Target, the cell division protein SepF from Exiguobacterium: MRQSNIAPLHATKKTKSQVILSEPRVFNEAQEIGEHLRQNRAVIVNMQRMSKDQSRQMINFLSGVVFALDGTITTISQNTLLCVPNNVELAGSISNLLGEDDINHKGW

Starting binder, a nanobody numbered sequentially along its chain: QLQLVESGGGLVQAGGSMRLSCAASRNIGYDKLGWHRQAPGKQRELVAKILAIVTNYADSVKGRFTISRDNTKNTVYLQMNSLKVEDTAVYYCAAHEFERNIDYWGQGTQVTVSS

This is the structural model for those sequences.
Amino acid sequence: MRQSNIAPLHATKKTKSQVILSEPRVFNEAQEIGEHLRQNRAVIVNMQRMSKDQSRQMINFLSGVVFALDGTITTISQNTLLCVPNNVELAGSISNLLGEDDINHKGW
Amino acid sequence: QLQLVESGGGLVQAGGSMRLSCAASRNIGYDKLGWHRQAPGKQRELVAKILAIVTNYADSVKGRFTISRDNTKNTVYLQMNSLKVEDTAVYYCAAHEFERNIDYWGQGTQVTVSS
Repeated sequence: MRQSNIAPLHATKKTKSQVILSEPRVFNEAQEIGEHLRQNRAVIVNMQRMSKDQSRQMINFLSGVVFALDGTITTISQNTLLCVPNNVELAGSISNLLGEDDINHKGW
Repeated sequence: QLQLVESGGGLVQAGGSMRLSCAASRNIGYDKLGWHRQAPGKQRELVAKILAIVTNYADSVKGRFTISRDNTKNTVYLQMNSLKVEDTAVYYCAAHEFERNIDYWGQGTQVTVSS
């Protein structure tokens, strides 16, 4: 066995669960966001820099990716989506992060 | 501005089925759409929602209710099966305009489930 010719094993590093923050400007950035979801990463997507038409394309694309992965997609604030893969359960009302009226009137 | 008009409510016996419709005054294919309900003396609660093709349901209606959409008719539906007396409520159609973070609500339609 020639194991002595191989570099020593590095210390095992725990992999943390990741939540990716994304602020796309154009729809062409959608593939990178979809790849994060395929890799079991949650993504918060703020579309404030996107045009209305590009935002609609992004919502449709991400909804399709999430659907295929049995994940969840929801709105959490103005122009902001939360996309989670199926290994993450999304519970409760996301809108309660935004304001008192959302808490009292249940964001949905 | 978006207008939403519910229809299809009424009286139904427990165990029965009913389909609610909500006609929208513009294309709603890009909006988050939902059905909410409010029973007398209770807070309004989400029943079902759909964003593009992704659906979510309240636990109390999972397996019995189905939200769907027909974009060619600008209409969202709620199919309600195996109805229970506790499903009695006013049902409201809602849409969320994502870019402006504005909710639009219909006038509501009464659903009454008799035993």

The site spanned a helix, neighboring strands and loops, and the target's last residue, W108. Binder F98 in CDR3 sat among target M47, I59, T75 and N79 to L81, while binder L51, I53 and V54 in CDR2 covered target I59, S63, F67 and I73. Binder K32, H36, L46, K49, A94 and H96 surrounded target W108.

All structures and outcomes here are unverified predictions, computed rather than measured. Each trial mutated the working design, meaning the best binder so far, and was compared with it.

## Trial 1: Y30H/N101S

The binder with Y30H/N101S was a weaker predicted hit than the working design. Binder Y30 in CDR1 had rested against target R56 and N60, and binder N101 in CDR3 against target Q78. Smaller side chains may have covered these surfaces less well, but the variant could not be placed reliably, so the cause remained open.

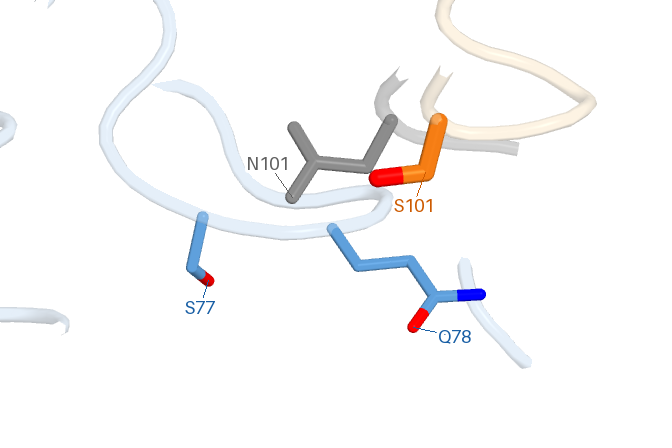
N101S near target S77 and Q78 (blue), with the old side chain gray, the new one orange and the variant laid onto the earlier pose. Dashes in these pictures mark polar contacts in a single prediction; some don't hold up in repeat predictions, and the text doesn't count them.

## Trial 2: I53G/N101G

The predicted effect of I53G/N101G on affinity was detrimental. Binder I53 had made a hydrophobic contact with target F67, and binder N101 had touched target Q78. Glycine removes a side chain and loosens the backbone, either of which could have mattered, but no dependable pose emerged.

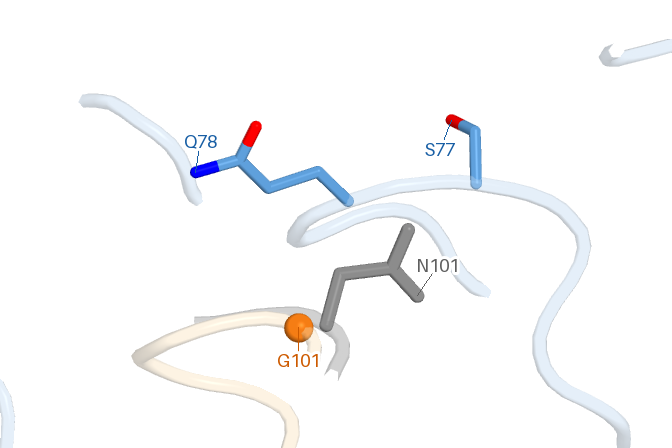
N101G beside target S77 and Q78, with the variant laid onto the earlier pose.

## Trial 3: Y30F/V54S

Modeling suggested that, upon Y30F/V54S, the binder lost affinity for the target. Y30F removed a hydroxyl from the ring that had met target R56 and N60. V54S put a polar group where valine had touched target S63, F67 and I73, plausibly a poor match for that largely nonpolar patch. The pose was uncertain, and neither mutation was tested alone.

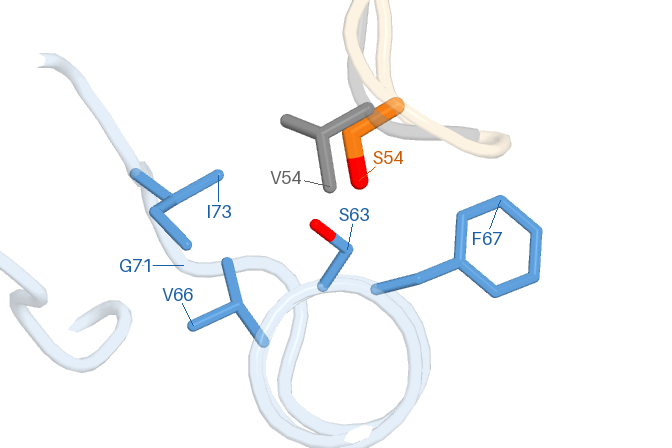
V54S near target S63, V66, F67 and I73, with the variant laid onto the earlier pose.

## Trial 4: G34W

The binder with G34W was predicted to be a far weaker hit than the working design. Binder G34 in CDR1 had only grazed target W108, which other binder side chains already surrounded. The variant had no trustworthy pose, but a bulky indole here probably took up space that the target's own tryptophan needed.

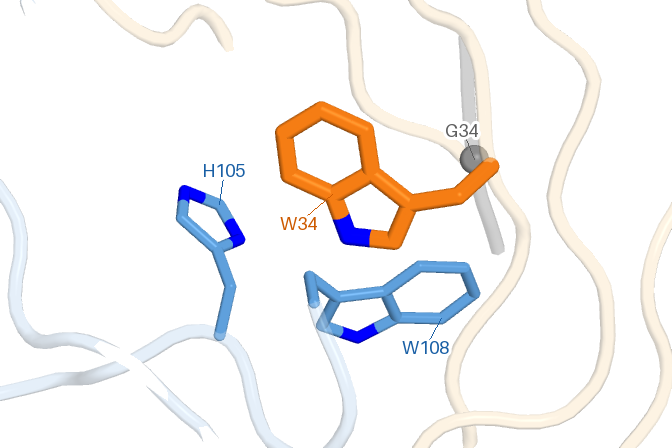
G34W with target H105 and W108.

## Trial 5: N101T

For N101T, no real effect on affinity was expected. Binder T101 kept the contact with target Q78, added a hydrogen bond to its backbone, and reached target N96 through packing and a bond from its own backbone. These extra contacts brought no clear benefit, and the starting binder remained the working design.

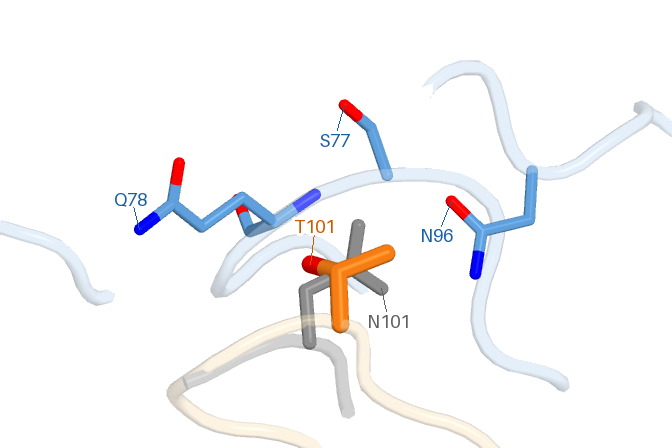
N101T with target S77, Q78 and N96.

## Trial 6: K32Q/E99F

Modeling suggested that, upon K32Q/E99F, the binder gained a great deal of affinity. In CDR1, binder K32 had hydrogen-bonded to target T75 and the backbone of target W108. Glutamine, which can both donate and accept hydrogen bonds, engaged target T74 and T75 while still lying against W108.

In CDR3, binder E99 had touched target K52 and formed a salt bridge with target R56. Phenylalanine instead lay along target K52, S55 and R56, with its backbone bonded to target Q78. Lysine and arginine have long hydrocarbon stems, which may explain how a positively charged patch accommodated a ring. Elsewhere, binder R44 met target H105 and binder N101 and D103 met target N96, while binder H36 left target W108. The gain belonged to the pair, and both mutations were carried forward.

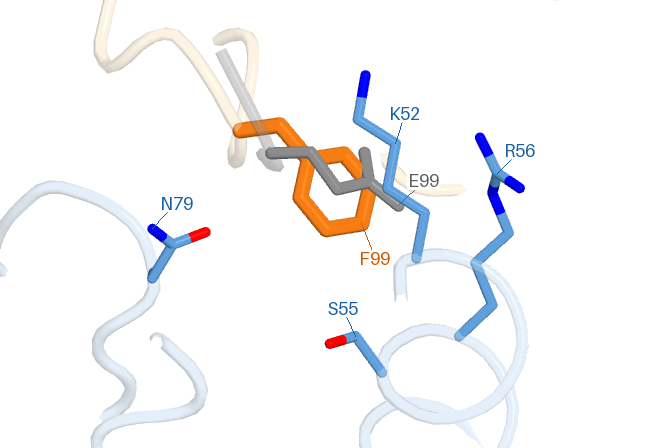
E99F with target K52, S55, R56 and N79.

## Trial 7: D103L

The binder with D103L was a comparable predicted hit to the working design and was not kept. Binder D103 in CDR3 had touched target N96 and hydrogen-bonded to target W108, whereas leucine settled against target L98. Binder K49 also lost hold of target W108, but new packing by binder Q32 and L51 on target T75 may have helped compensate.

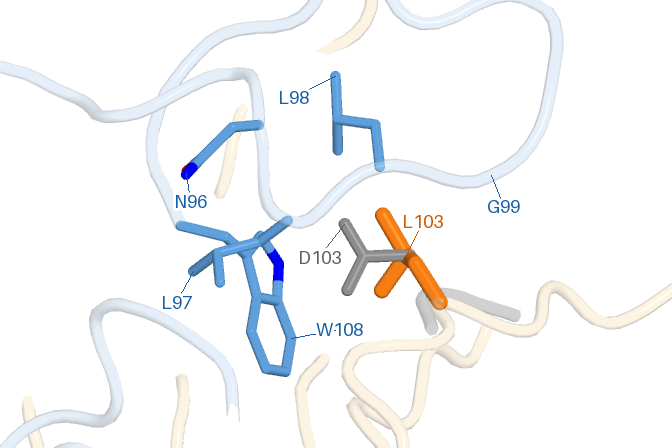
D103L with target N96, L97, L98 and W108.

## Trial 8: F98W/N101Q

The computed effect of F98W/N101Q on affinity was strongly detrimental. Binder F98 had nestled between the target's helix and strands, against M47, I59 and L81, while binder N101 had lain on target S77 and Q78. Tryptophan may have been too large for that hollow, although the second mutation and the lack of a reliable pose left this an inference.

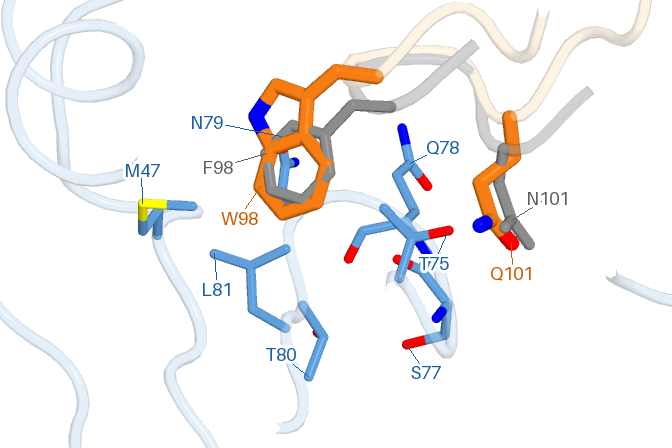
F98W/N101Q with target M47, T75, S77, Q78 and L81.

## Trial 9: Y30H

Modeling suggested that, upon Y30H, the binder lost affinity. Binder Y30 had leaned on target R56, but the variant adopted a different pose, with histidine against target F67. This single mutation implied that tyrosine helped orient the binder on the helix, and that Y30H may have contributed to the loss in trial 1.

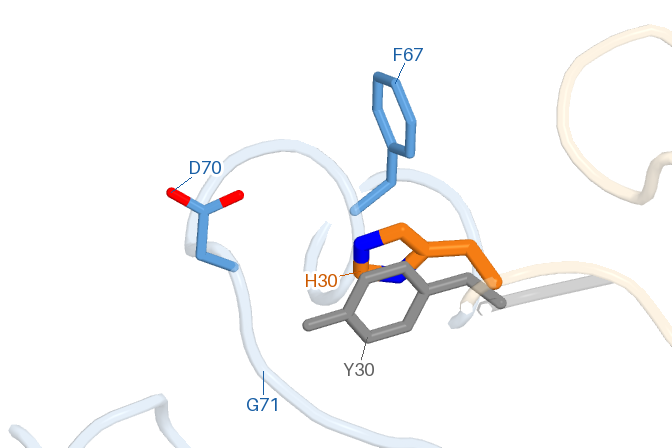
Y30H near target F67, D70 and G71, with the old binder laid onto the new pose.

## Trial 10: A94W/N101H

The binder with A94W/N101H was modeled as a weaker hit than the working design. Binder H101 preserved asparagine's contacts with target S77, Q78 and N96. Binder A94 in CDR3 had touched target W108, but its replacement found no steady partner. Binder Q32 and L46 also lost target W108, and binder R44 lost target H105, suggesting that the added bulk displaced the target's tail.

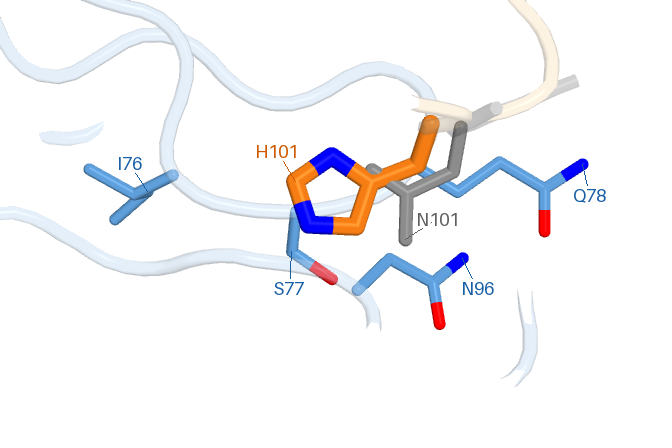
N101H with target I76, S77, Q78 and N96.

## Trial 11: A94F/Y104H

The expected effect of A94F/Y104H on affinity was detrimental. Binder position 104 made no lasting target contact before or after. Binder F94 gave up alanine's contact with target W108, and binder Q32, R44 and L46 lost the same contacts as in trial 10. Although both trials were paired, the repetition pointed to a need for a small residue at 94.

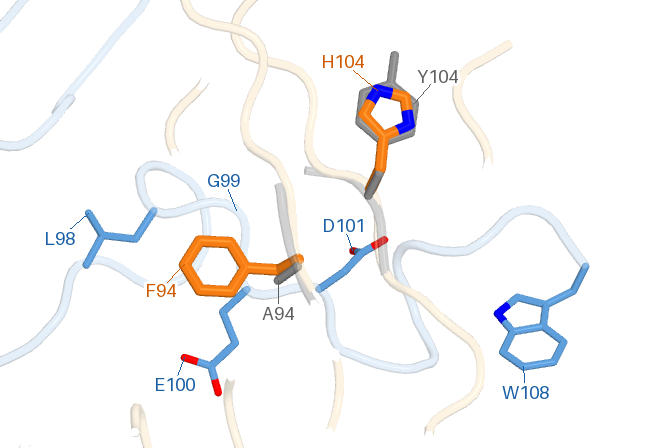
A94F/Y104H with target L98 through D101 and W108.

## Trial 12: I53D/Y104K

Modeling suggested that, upon I53D/Y104K, the binder lost much of its affinity. Binder I53 had lain against target S63 and F67, while binder Y104 had no stable partner. Stripping water from a carboxylate to set it against a phenyl ring is costly, which offered one explanation, but there was no convincing pose to check it against.

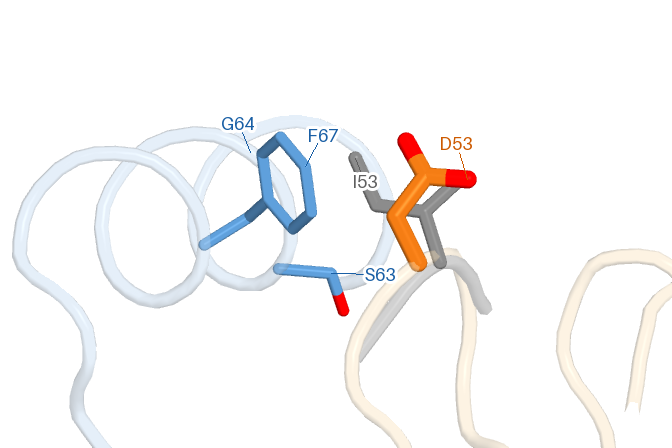
I53D with target S63, G64 and F67.

## Trial 13: L51Y/F99L

The binder with L51Y/F99L was a far weaker predicted hit than the working design. Binder L51 had fitted against target I73 and T74, where tyrosine may have been too bulky. Leucine at binder position 99 lacked the flat ring that had covered target K52, S55 and R56. The variant's placement was unresolved, and either change could have been responsible.

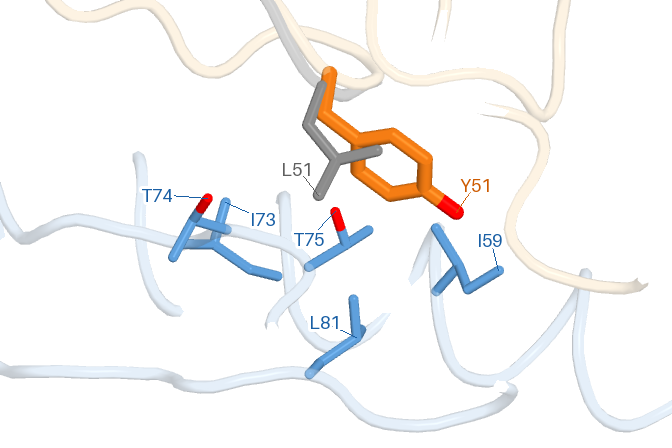
L51Y near target I59, I73, T74 and T75, with the variant laid onto the earlier pose.

## Trial 14: A52G/N101G

The predicted effect of A52G/N101G on affinity was beneficial. Binder A52 in CDR2 had brushed target N60 and S63, and glycine brushed only S63. Binder G101 gave up packing on target S77 and Q78 but kept its backbone hydrogen bond to target N96. Binder Q32 gained packing on target T75 and binder Q43 on target K106, while binder I53 lost target S63.

Glycine's backbone freedom may have let the loops settle more comfortably, though neither mutation was isolated. The result also made I53G the likelier cause of the loss in trial 2. Both A52G and N101G joined the working design.

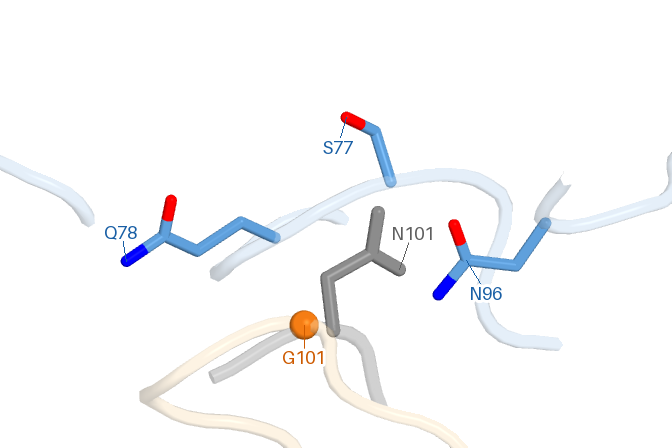
N101G with target S77, Q78 and N96.

## Trial 15: V54L/H96Q

Modeling suggested that, upon V54L/H96Q, the binder's affinity fell sharply. Binder L54 kept target F67 and I73 but exchanged valine's contacts with target S63 and V66 for T72. Binder Q96, like histidine, touched target T75 and W108, and it added a hydrogen bond to T75. Meanwhile, binder Q32 lost its bonds and packing with that threonine. The glutamines may have competed for it, or the longer leucine may have shifted CDR2.

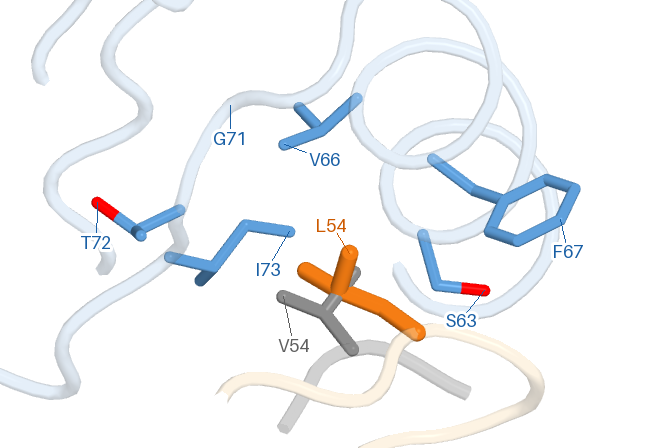
V54L with target S63, V66, F67, T72 and I73.

## Trial 16: L33M/E97D

The binder with L33M/E97D was predicted to be a comparable hit to the working design and was set aside. Binder position 33 only skimmed target W108 with either side chain, and neither acid at binder position 97 held a target contact. These conservative, peripheral changes seemed tolerated, even though binder Y30 lost its packing on target R56.

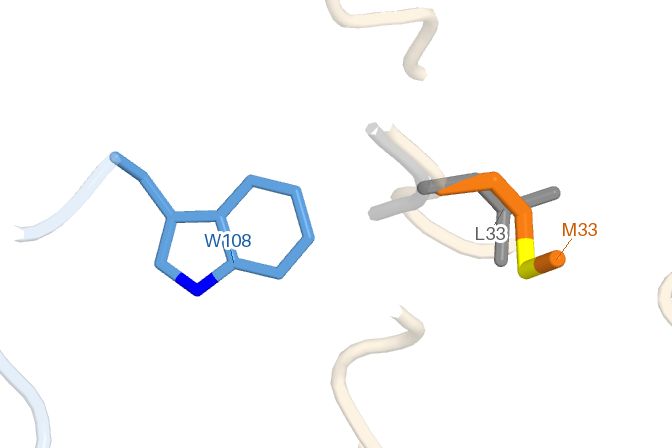
L33M with target W108.

## Trial 17: G29E

The computed effect of G29E on affinity was beneficial. This CDR1 position had no persistent target contact as either residue, and the only change elsewhere was that binder Q43 left target K106. The contacts did not explain the gain, though an effect on loop shape or overall charge was possible. G29E was carried forward.

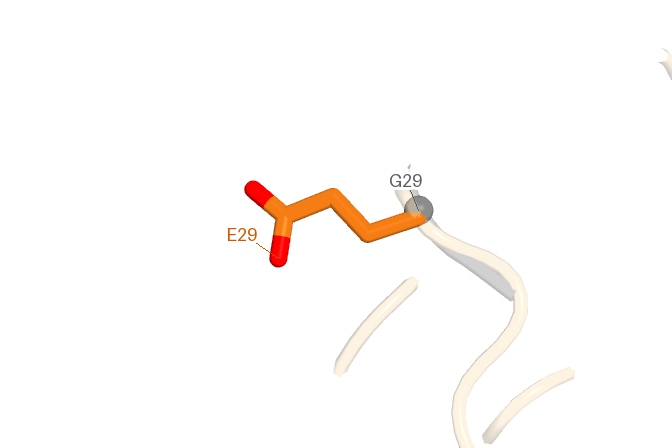
G29E, with no target residue close enough to be drawn.

## Trial 18: I102N

Modeling suggested that, upon I102N, the binder retained its affinity. Binder I102 in CDR3 had lightly touched target N96, L98 and G99, and asparagine stayed in glancing contact with N96 and L98. Binder D103 lost its hydrogen bond to target N96 at no evident cost. The isoleucine was probably contributing little, and the working design stayed unchanged.

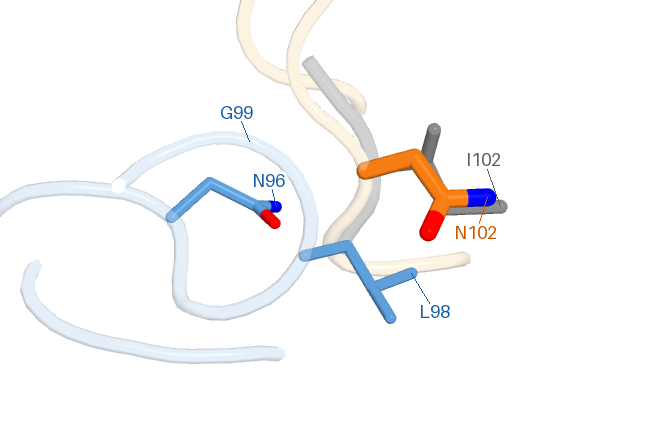
I102N with target N96, L98 and G99.

## Trial 19: D103G

The binder with D103G was a comparable predicted hit to the working design and was not adopted. Binder D103 had hydrogen-bonded to target N96, E100 and W108, whereas glycine paired backbones with target L97. Binder Q32, K49 and G101 each lost hydrogen bonding, but binder A94 and W105 gained target L98, and binder H96 gained target L97. As with D103L, the target's tail seemed able to trade one set of contacts for another.

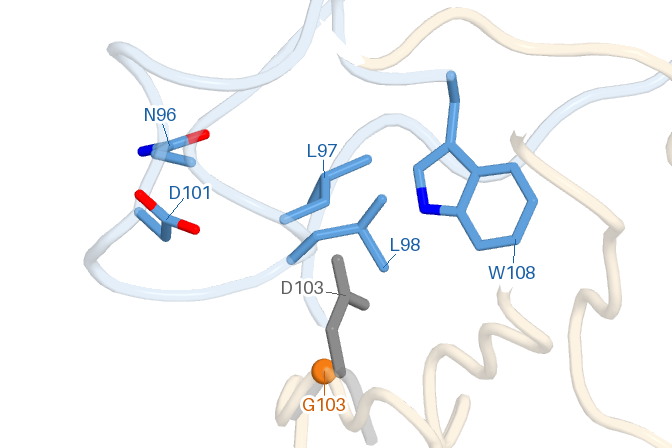
D103G with target N96, L97, L98, D101 and W108.

## The final design and what the target favors

The best design carried G29E/K32Q/A52G/E99F/N101G, had a confidently modeled interface, and was predicted to bind far better than the start.

Its sequence: QLQLVESGGGLVQAGGSMRLSCAASRNIEYDQLGWHRQAPGKQRELVAKILGIVTNYADSVKGRFTISRDNTKNTVYLQMNSLKVEDTAVYYCAAHEFFRGIDYWGQGTQVTVSS

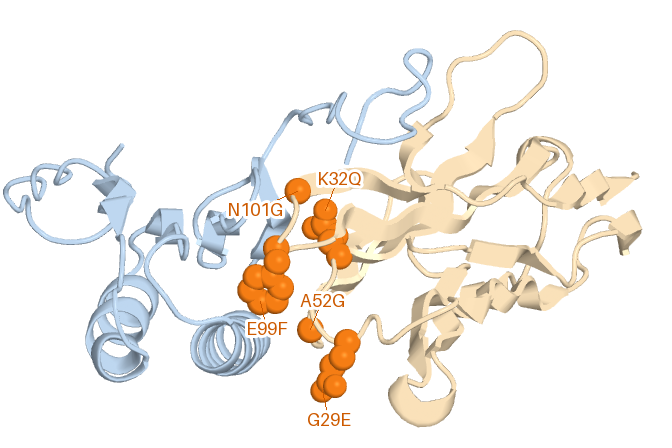
The whole final complex, with the target pale blue, the binder pale orange and the side chains that differ from the start as orange spheres.

Across the target's helix and strands, the predictions favored closely fitted nonpolar side chains. Binder F98 occupied the hollow at target M47, I59 and L81, binder F99 lay along target K52 and R56, and binder Y30 met target R56 and I59. Binder L51, I53 and V54 covered the surface around target F67 and I73. Histidine at 30 was unfavorable by itself. Variants with larger residues at binder positions 51, 54 or 98, or with glycine or polar replacements at 53 or 54, also fared poorly, though always alongside another mutation.

At target T74 and T75, the predictions favored hydrogen bonds from binder Q32, which arrived together with F99. Target W108 appeared to need room, with binder L46, K49 and H96 around it and small residues at binder positions 34 and 94, where aromatic rings were best avoided.

At the binder's edges, the predictions favored glutamate at 29 and the glycine pair at 52 and 101, while positions 33, 97, 102 and 103 tolerated the changes tried. Extra hydrogen bonds alone did not reliably improve predicted affinity, and side chains sized to the available space appeared to matter more.